Mutating a minibinder against a Dictyostelia methyltransferase domain protein

The target was a methyltransferase type 11 domain-containing protein from Dictyostelia.

Target sequence: MTKYGEKTYWDSRYKNNTDSFDWYQDYNGLRDTFSSNINKDGKILMVGCGNSLLSEEMNKDGYKMIVNIDISTVIIDQLREKYKNCKGLEYMAANIMETPFKDDFFDFIIDKGTFDAIMCGDNLHSNALQMCEEIYRILKPLGKFILISYGEPDDRLFYLEQEETEWNIEVLEIPKPTTSQQKGVHYVYIMTKQEYQDDDDDDDNEDEEDDDDNSESDTTEDNN

Starting binder sequence: SDIFSPREFRKLSVLGEKLVKEGSPEAKKIIQKLIPLTRESIRTSKSPKIRLYARIVLEVLLQ

Co-folded model of the target and the binder:
Amino acid sequence: MTKYGEKTYWDSRYKNNTDSFDWYQDYNGLRDTFSSNINKDGKILMVGCGNSLLSEEMNKDGYKMIVNIDISTVIIDQLREKYKNCKGLEYMAANIMETPFKDDFFDFIIDKGTFDAIMCGDNLHSNALQMCEEIYRILKPLGKFILISYGEPDDRLFYLEQEETEWNIEVLEIPKPTTSQQKGVHYVYIMTKQEYQDDDDDDDNEDEEDDDDNSESDTTEDNN
Amino acid sequence: SDIFSPREFRKLSVLGEKLVKEGSPEAKKIIQKLIPLTRESIRTSKSPKIRLYARIVLEVLLQ
Repeated sequence: MTKYGEKTYWDSRYKNNTDSFDWYQDYNGLRDTFSSNINKDGKILMVGCGNSLLSEEMNKDGYKMIVNIDISTVIIDQLREKYKNCKGLEYMAANIMETPFKDDFFDFIIDKGTFDAIMCGDNLHSNALQMCEEIYRILKPLGKFILISYGEPDDRLFYLEQEETEWNIEVLEIPKPTTSQQKGVHYVYIMTKQEYQDDDDDDDNEDEEDDDDNSESDTTEDNN
Repeated sequence: SDIFSPREFRKLSVLGEKLVKEGSPEAKKIIQKLIPLTRESIRTSKSPKIRLYARIVLEVLLQ
């Protein structure tokens, strides 16, 4: 029975408590999006895995390596035990805003829910930007960050389009699951990290006399 | 020309967030100076993106 909570639940991010399993899309709703954008042999990070079955279902569907993080050591310890014999699923307690991973480590990064939770909390602006910067750091060039969110482009692109993250952004809409009491869509934001371009496009080859013009042109900081 | 760029509005959202939370007299003075500049960007910028970003920042400053 709905109570006070739904009316006092000003946090629009969590719209409806009756969706405790289906706050967001499940694997059935995401399968085609994932198969179009993710190489099953790639190294995948699942952010804020919690008790979601998404990684298990992906692994059963041939995704070979999924590293799952959550800030809760309790849930991570439980998941490590549950999947200890499952090749391709790894679990680690980590904060997505500052991870122990090296630069350019993952081919693909998936978030379903953690960004939206940050947007409900304190310091949401700085935390959302920090999360995007950390994801950008650990994502390989040409790799993809896939964000499933209830947040509209007007709200989310403010954070996703920061100059510190040089990626192209595609926005998709997916109908909410039929088990949801709410009509509408979820948004999928697909960020593709641009390939590094150190200096210039001038193929500064053996002839030094061509260098000066191209040296001037290789300070582009702001391209997507 | 626009008073603030998209990058500057993102930085202002973080700054505004900290200033509102701090709530000191000095923080309030800075907020009071930023509000009219943010409103001016909403009113005069020819860039729909800058107007949208300015509205986001204004909401932060008015908390």

All structures and binding effects described here were predicted by computation, and none was measured in a laboratory.

The first mutant combined L12I and K21E, and it ranked lower than the starting design, which remained the reference. In the binder's first helix, L12 had made no lasting contact with the target, and K21 had only grazed target N123. The mutant could not be placed reliably on the target. Reversing a charge at the edge of the site may have mattered, but such sparse contacts offered little explanation.

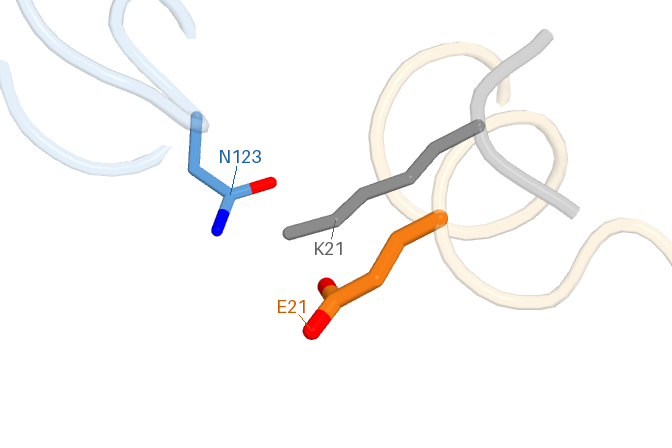
K21E beside target N123, with the old side chain in gray, the new one in orange and target residues in blue. The close-ups each come from a single predicted structure, whose polar contacts are dashed; a bond that most other predictions lack is treated as absent in the text.

With F9R and Y53L, predicted affinity fell sharply, and no dependable binding mode emerged. Binder F9, in the first helix, had just brushed target F158, while Y53, in the third, had rested against that ring and hydrogen-bonded to target E161. The pair removed two aromatic rings near F158 and added a charge, and either change could have disturbed this nonpolar patch.

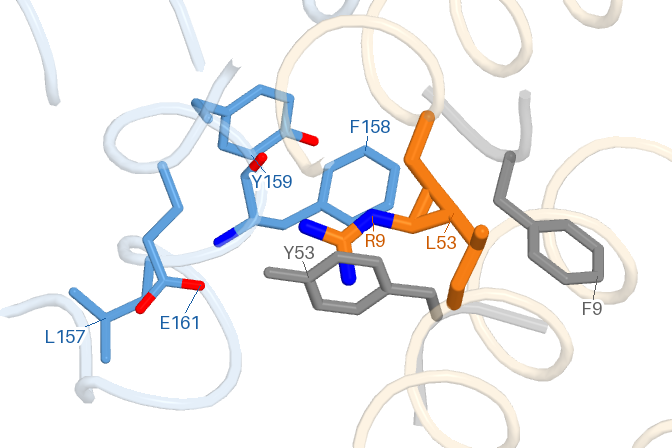
Y53L and F9R overlaid on the reference pose, with target L157, F158, Y159 and E161.

L52E with Y53F was computed to be strongly unfavorable, leaving the binder's position uncertain. Binder L52, in the third helix, had lain against target D154, so glutamate there would bring two negative charges together. Phenylalanine kept the ring at 53 while dropping its hydroxyl. Repulsion from D154 was a plausible cause, though this mutant could not separate the two effects.

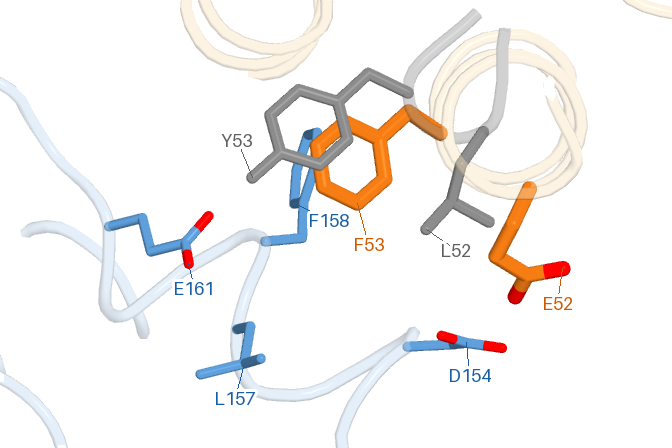
Y53F and L52E with target D154, L157, F158 and E161.

The next mutant, F9L with L52I, ranked higher and became the reference. Binder L9 still only skimmed target F158, and I52 lay against target D154 as leucine had. Two hydrogen bonds appeared elsewhere, from binder K21 to target N123 and from binder Y53 to the backbone of target L157. Both mutations preserved nonpolar character, and together they may have let the helices settle a little differently.

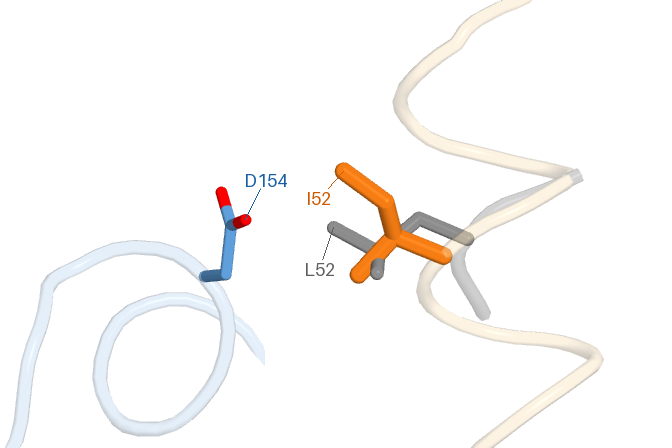
L52I next to target D154.

R7K and R10I, both in the first helix, were predicted to impair binding severely. Binder R7 had touched target E163 and formed a salt bridge with E164. Binder R10 had lain along target F158 and Q162 and hydrogen-bonded to the backbone of F158 and E161. Lysine keeps the charge but has a shorter reach, and isoleucine has no side-chain hydrogen-bond donor. A weakened grip on this acidic stretch could explain why no clear pose was found.

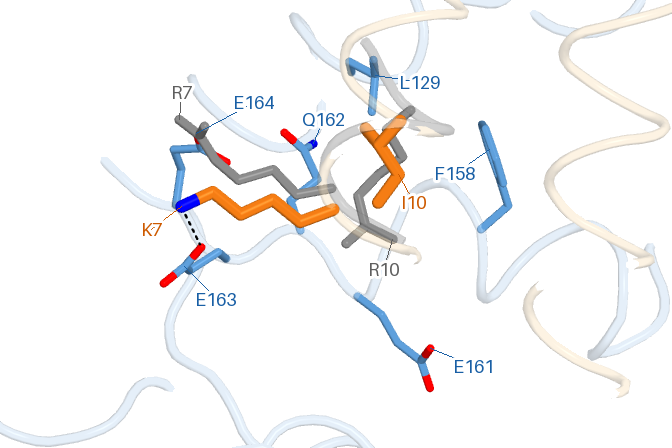
R10I and R7K with target L129, F158 and E161 through E164.

Predicted affinity dropped steeply for E17Q with I56S, and the modelled complex became unreliable. Binder E17, in the first helix, had sat against target N123 and H125 and hydrogen-bonded to the backbone of L124, H125 and S126. A carboxylate suits such a run of backbone NH groups, whereas glutamine is neutral and trades one acceptor for a donor. In the third helix, serine also took away the nonpolar bulk that I56 had set against target F158.

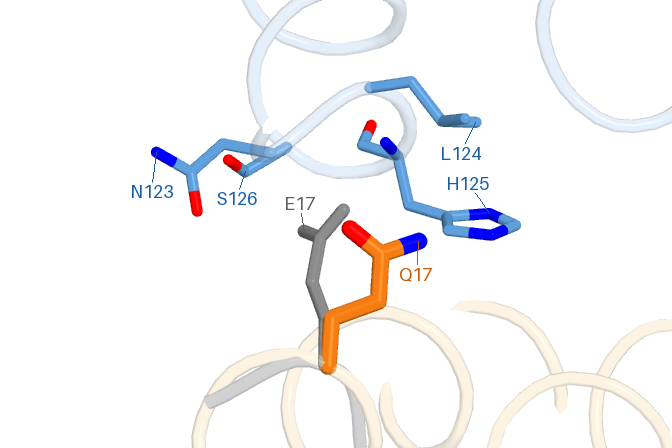
E17Q overlaid on the reference pose, with target N123 through S126.

L9E with R10M ranked far below the reference. Methionine is long enough to mimic the stem of binder R10, but it cannot donate hydrogen bonds to the backbone of target F158 and E161. Glutamate at binder position 9 also placed a negative charge near the F158 ring, on an already acidic surface. Either could account for the lack of a well-defined complex.

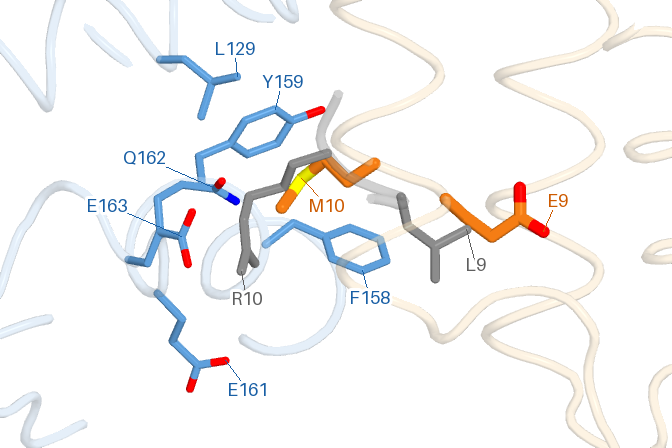
R10M and L9E with target L129, F158, Y159 and E161 through E163.

Pairing S13N with Y53F was computed to be very unfavorable, with no trustworthy placement of the binder. Binder S13, in the first helix, had nestled against target H125 and F158, where a larger polar amide might fit poorly. Y53F removed the hydroxyl that had bonded to target E161 and the L157 backbone. Since it again came with a second mutation, its own effect remained unknown.

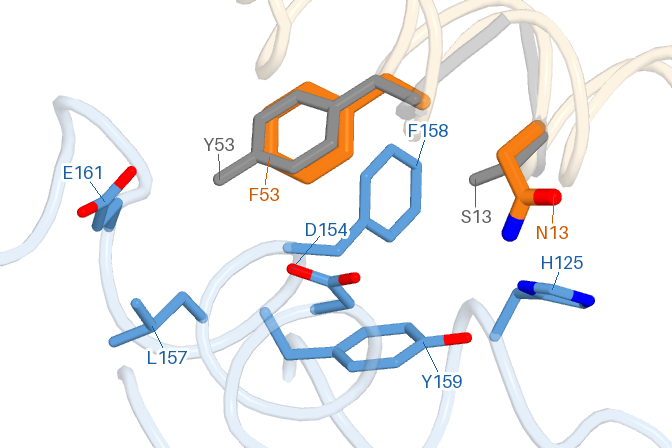
Y53F and S13N overlaid on the reference pose, with target H125, D154, L157, F158, Y159 and E161.

E17D and I52L lowered predicted affinity greatly, and the binder had no settled pose. I52L merely restored the leucine that had lain against target D154 in the starting design, so suspicion fell mainly on E17D. Aspartate keeps the charge but is one carbon shorter, and it may not have reached the backbone of target L124 through S126.

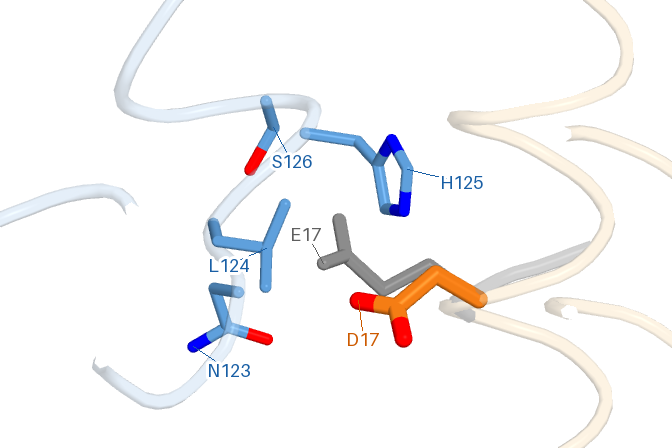
E17D overlaid on the reference pose, with target N123 through S126.

R39E with V60L was predicted to improve binding, and this mutant took over as the reference. Binder position 39, in the second helix, had no persistent target contact before or after. In the third helix, L60 met target H125 as valine had, and its extra carbon may have covered the ring better, though R39E could have contributed indirectly. The hydrogen bonds from binder K21 to target N123 and from binder Y53 to the target L157 backbone disappeared, suggesting that neither was essential.

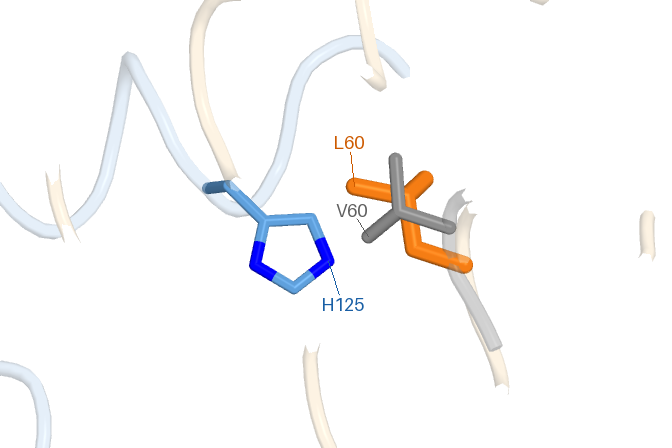
V60L next to target H125.

The mutant carrying E17N and Y53W ranked much lower and could not be docked with any certainty. In the reference, binder E17 now bonded to the side chain of target S126 as well as to the three backbone groups, a network that short, neutral asparagine would struggle to reproduce. Tryptophan may also have been too bulky for the place binder Y53 held beside target F158 and E161.

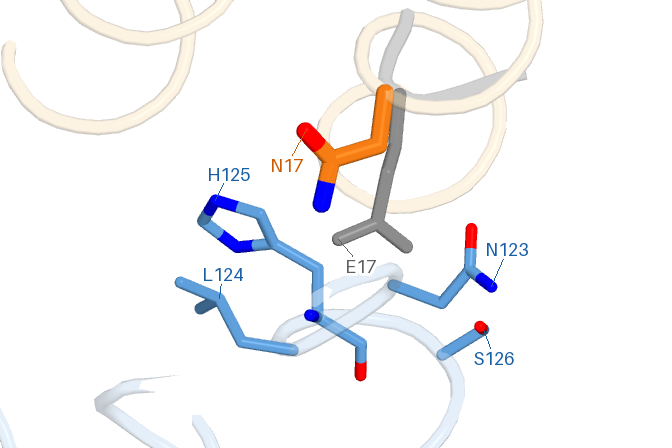
E17N overlaid on the reference pose, with target N123 through S126.

With S13V and Y53F, predicted affinity rose sharply, and both were carried into a new reference. Binder V13 touched target H125 and F158 as serine had, but offered those rings a nonpolar surface. Binder F53 gave up the hydrogen bond to target E161 and lay against L157 as well as F158, while binder V14 lost its contact with target S126. A more hydrophobic center was the likely benefit, although neither mutation was tested alone. The tyrosine hydroxyl was evidently dispensable here, which pointed to L52E and S13N as the likelier causes of the earlier drops with Y53F.

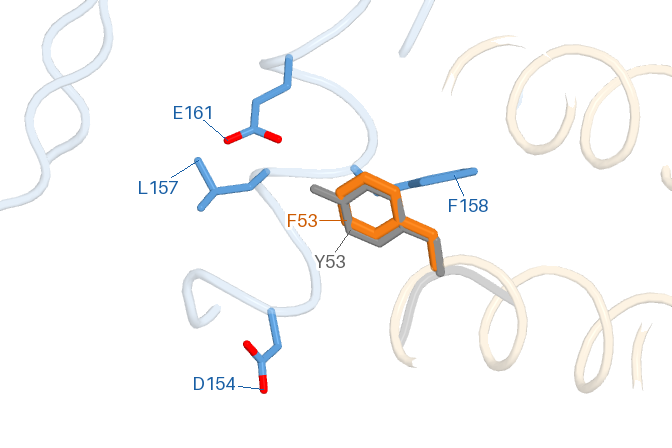
Y53F with target D154, L157, F158 and E161.

K18R with K29A was predicted to impair binding substantially. Neither binder position, 18 in the first helix or 29 in the second, engaged the target consistently before or after mutation, so the contacts did not explain the result.

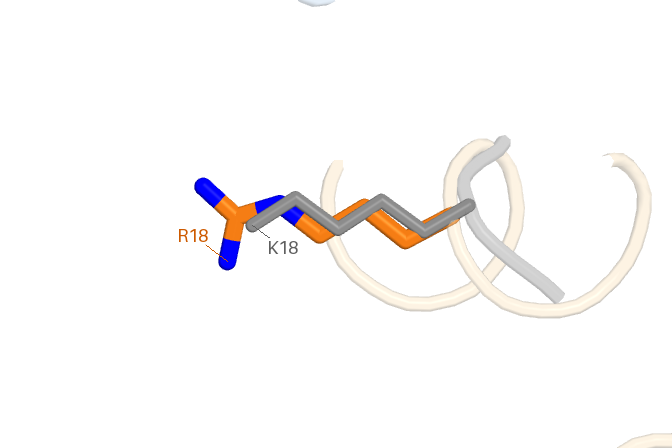
K18R, with no target residue near enough to draw.

L12T with K29A also ranked lower, though by less. Again, both binder positions stayed out of regular contact with the target. The shared K29A removed a positive charge from a binder facing an acidic target, and threonine favors helices less than leucine does, but these explanations were speculative.

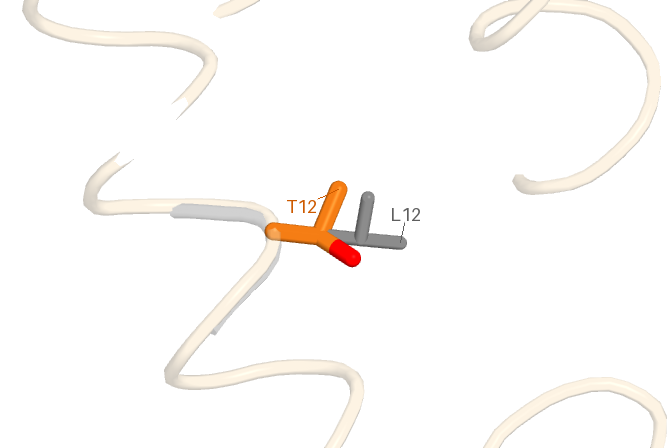
L12T, with no target residue near enough to draw.

R7K combined with E17I was computed to be highly unfavorable and gave no credible pose. Isoleucine has no side-chain acceptor for the backbone of target L124 through S126, and lysine may have altered the salt bridge from binder position 7 to target E164. Polar contacts at both ends of the site were thus affected at once.

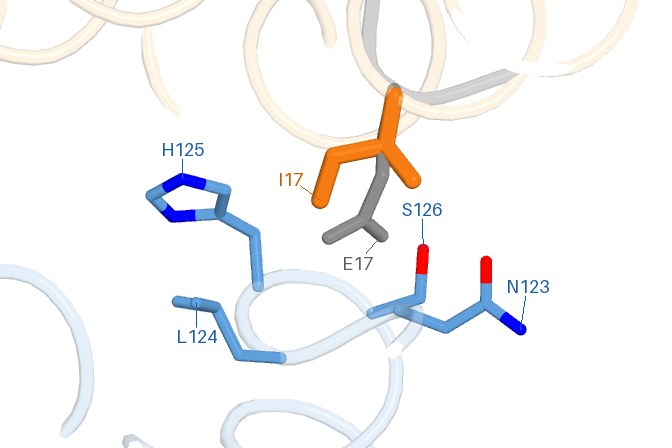
E17I overlaid on the reference pose, with target N123 through S126.

For V13D with E17S, predicted affinity fell a long way, and the binding mode was unresolved. Aspartate put a charge where binder V13 had met target H125 and F158, which is probably costly in a sheltered spot. Serine at 17 was likely too short to replace glutamate's hydrogen bonds to target L124 through S126.

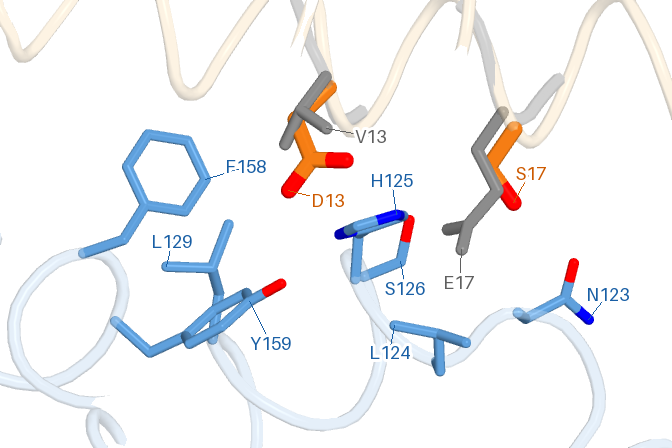
E17S and V13D overlaid on the reference pose, with target N123 through S126, L129, F158 and Y159.

V13T with E17N ranked far lower, again without a reliable complex. Threonine matches valine's shape but would present a hydroxyl near target H125 and F158. Serine had been tolerated at that binder position, so the loss of E17's bonds to target L124 through S126 seemed the likelier cause.

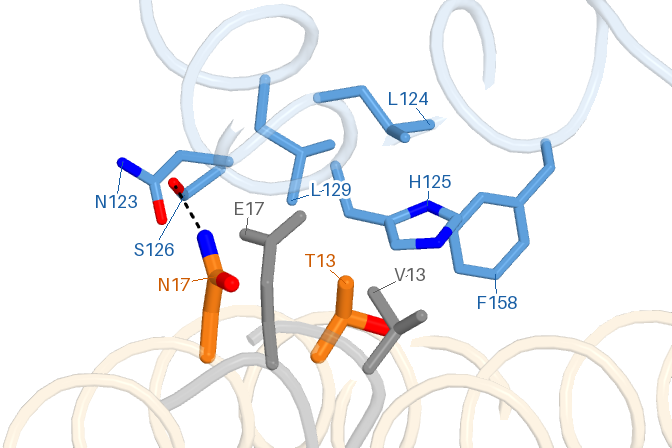
E17N and V13T with target N123 through S126, L129 and F158.

R10N with I52K was predicted to impair binding heavily, and the binder found no definite position. Asparagine can donate hydrogen bonds but lacks the reach of binder R10, which had extended along target F158, E161 and Q162 and bonded to the backbone of the first two. Lysine at 52 might have paired with target D154, but any such benefit did not rescue the mutant.

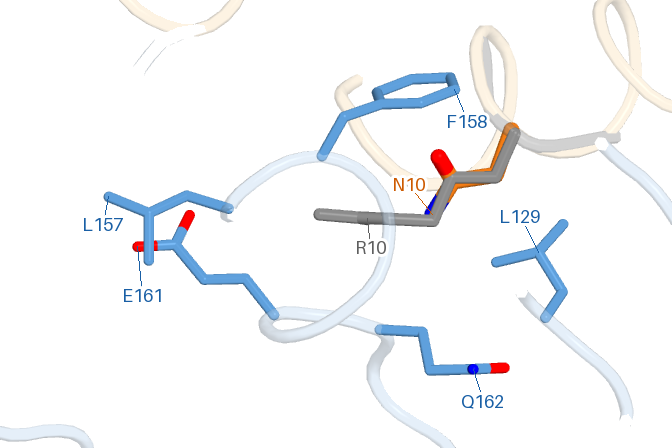
R10N overlaid on the reference pose, with target L129, L157, F158, E161 and Q162.

The best design overall was the reference established by S13V and Y53F, which also carried F9L, L52I, R39E and V60L. It ranked far above the starting design, and its interface was predicted with confidence.

Final binder sequence: SDIFSPRELRKLVVLGEKLVKEGSPEAKKIIQKLIPLTEESIRTSKSPKIRIFARIVLELLLQ

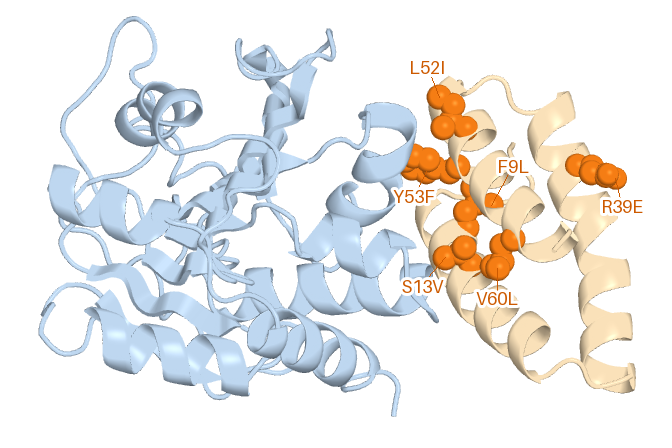
The final complex, with the target in pale blue, the binder in pale orange and side chains that differ from the start as orange spheres.

For this target, the predictions favored a nonpolar center flanked by long charged side chains. At the center, binder V13, F53 and I56 surrounded target F158, with F53 also reaching L157, while V13 and L60 covered target H125. Binder I52 supplied an uncharged contact with target D154. On one flank, binder E17 bonded to the backbone of target L124 through S126. On the other, binder R10 bonded to the backbone of target F158 and E161, and binder R7 and K49 formed salt bridges with target E164 and E161, respectively.

The predictions argued for keeping glutamate at 17 and arginine at 7 and 10, since every mutant that replaced one ranked far lower, even when the charge was preserved. They also disfavored mutants with charges at 9, 13 or 52, serine at 56, or leucine or tryptophan at 53, and showed that changes away from the interface could be costly. Because all mutations came in pairs, these preferences for individual positions remain inferences.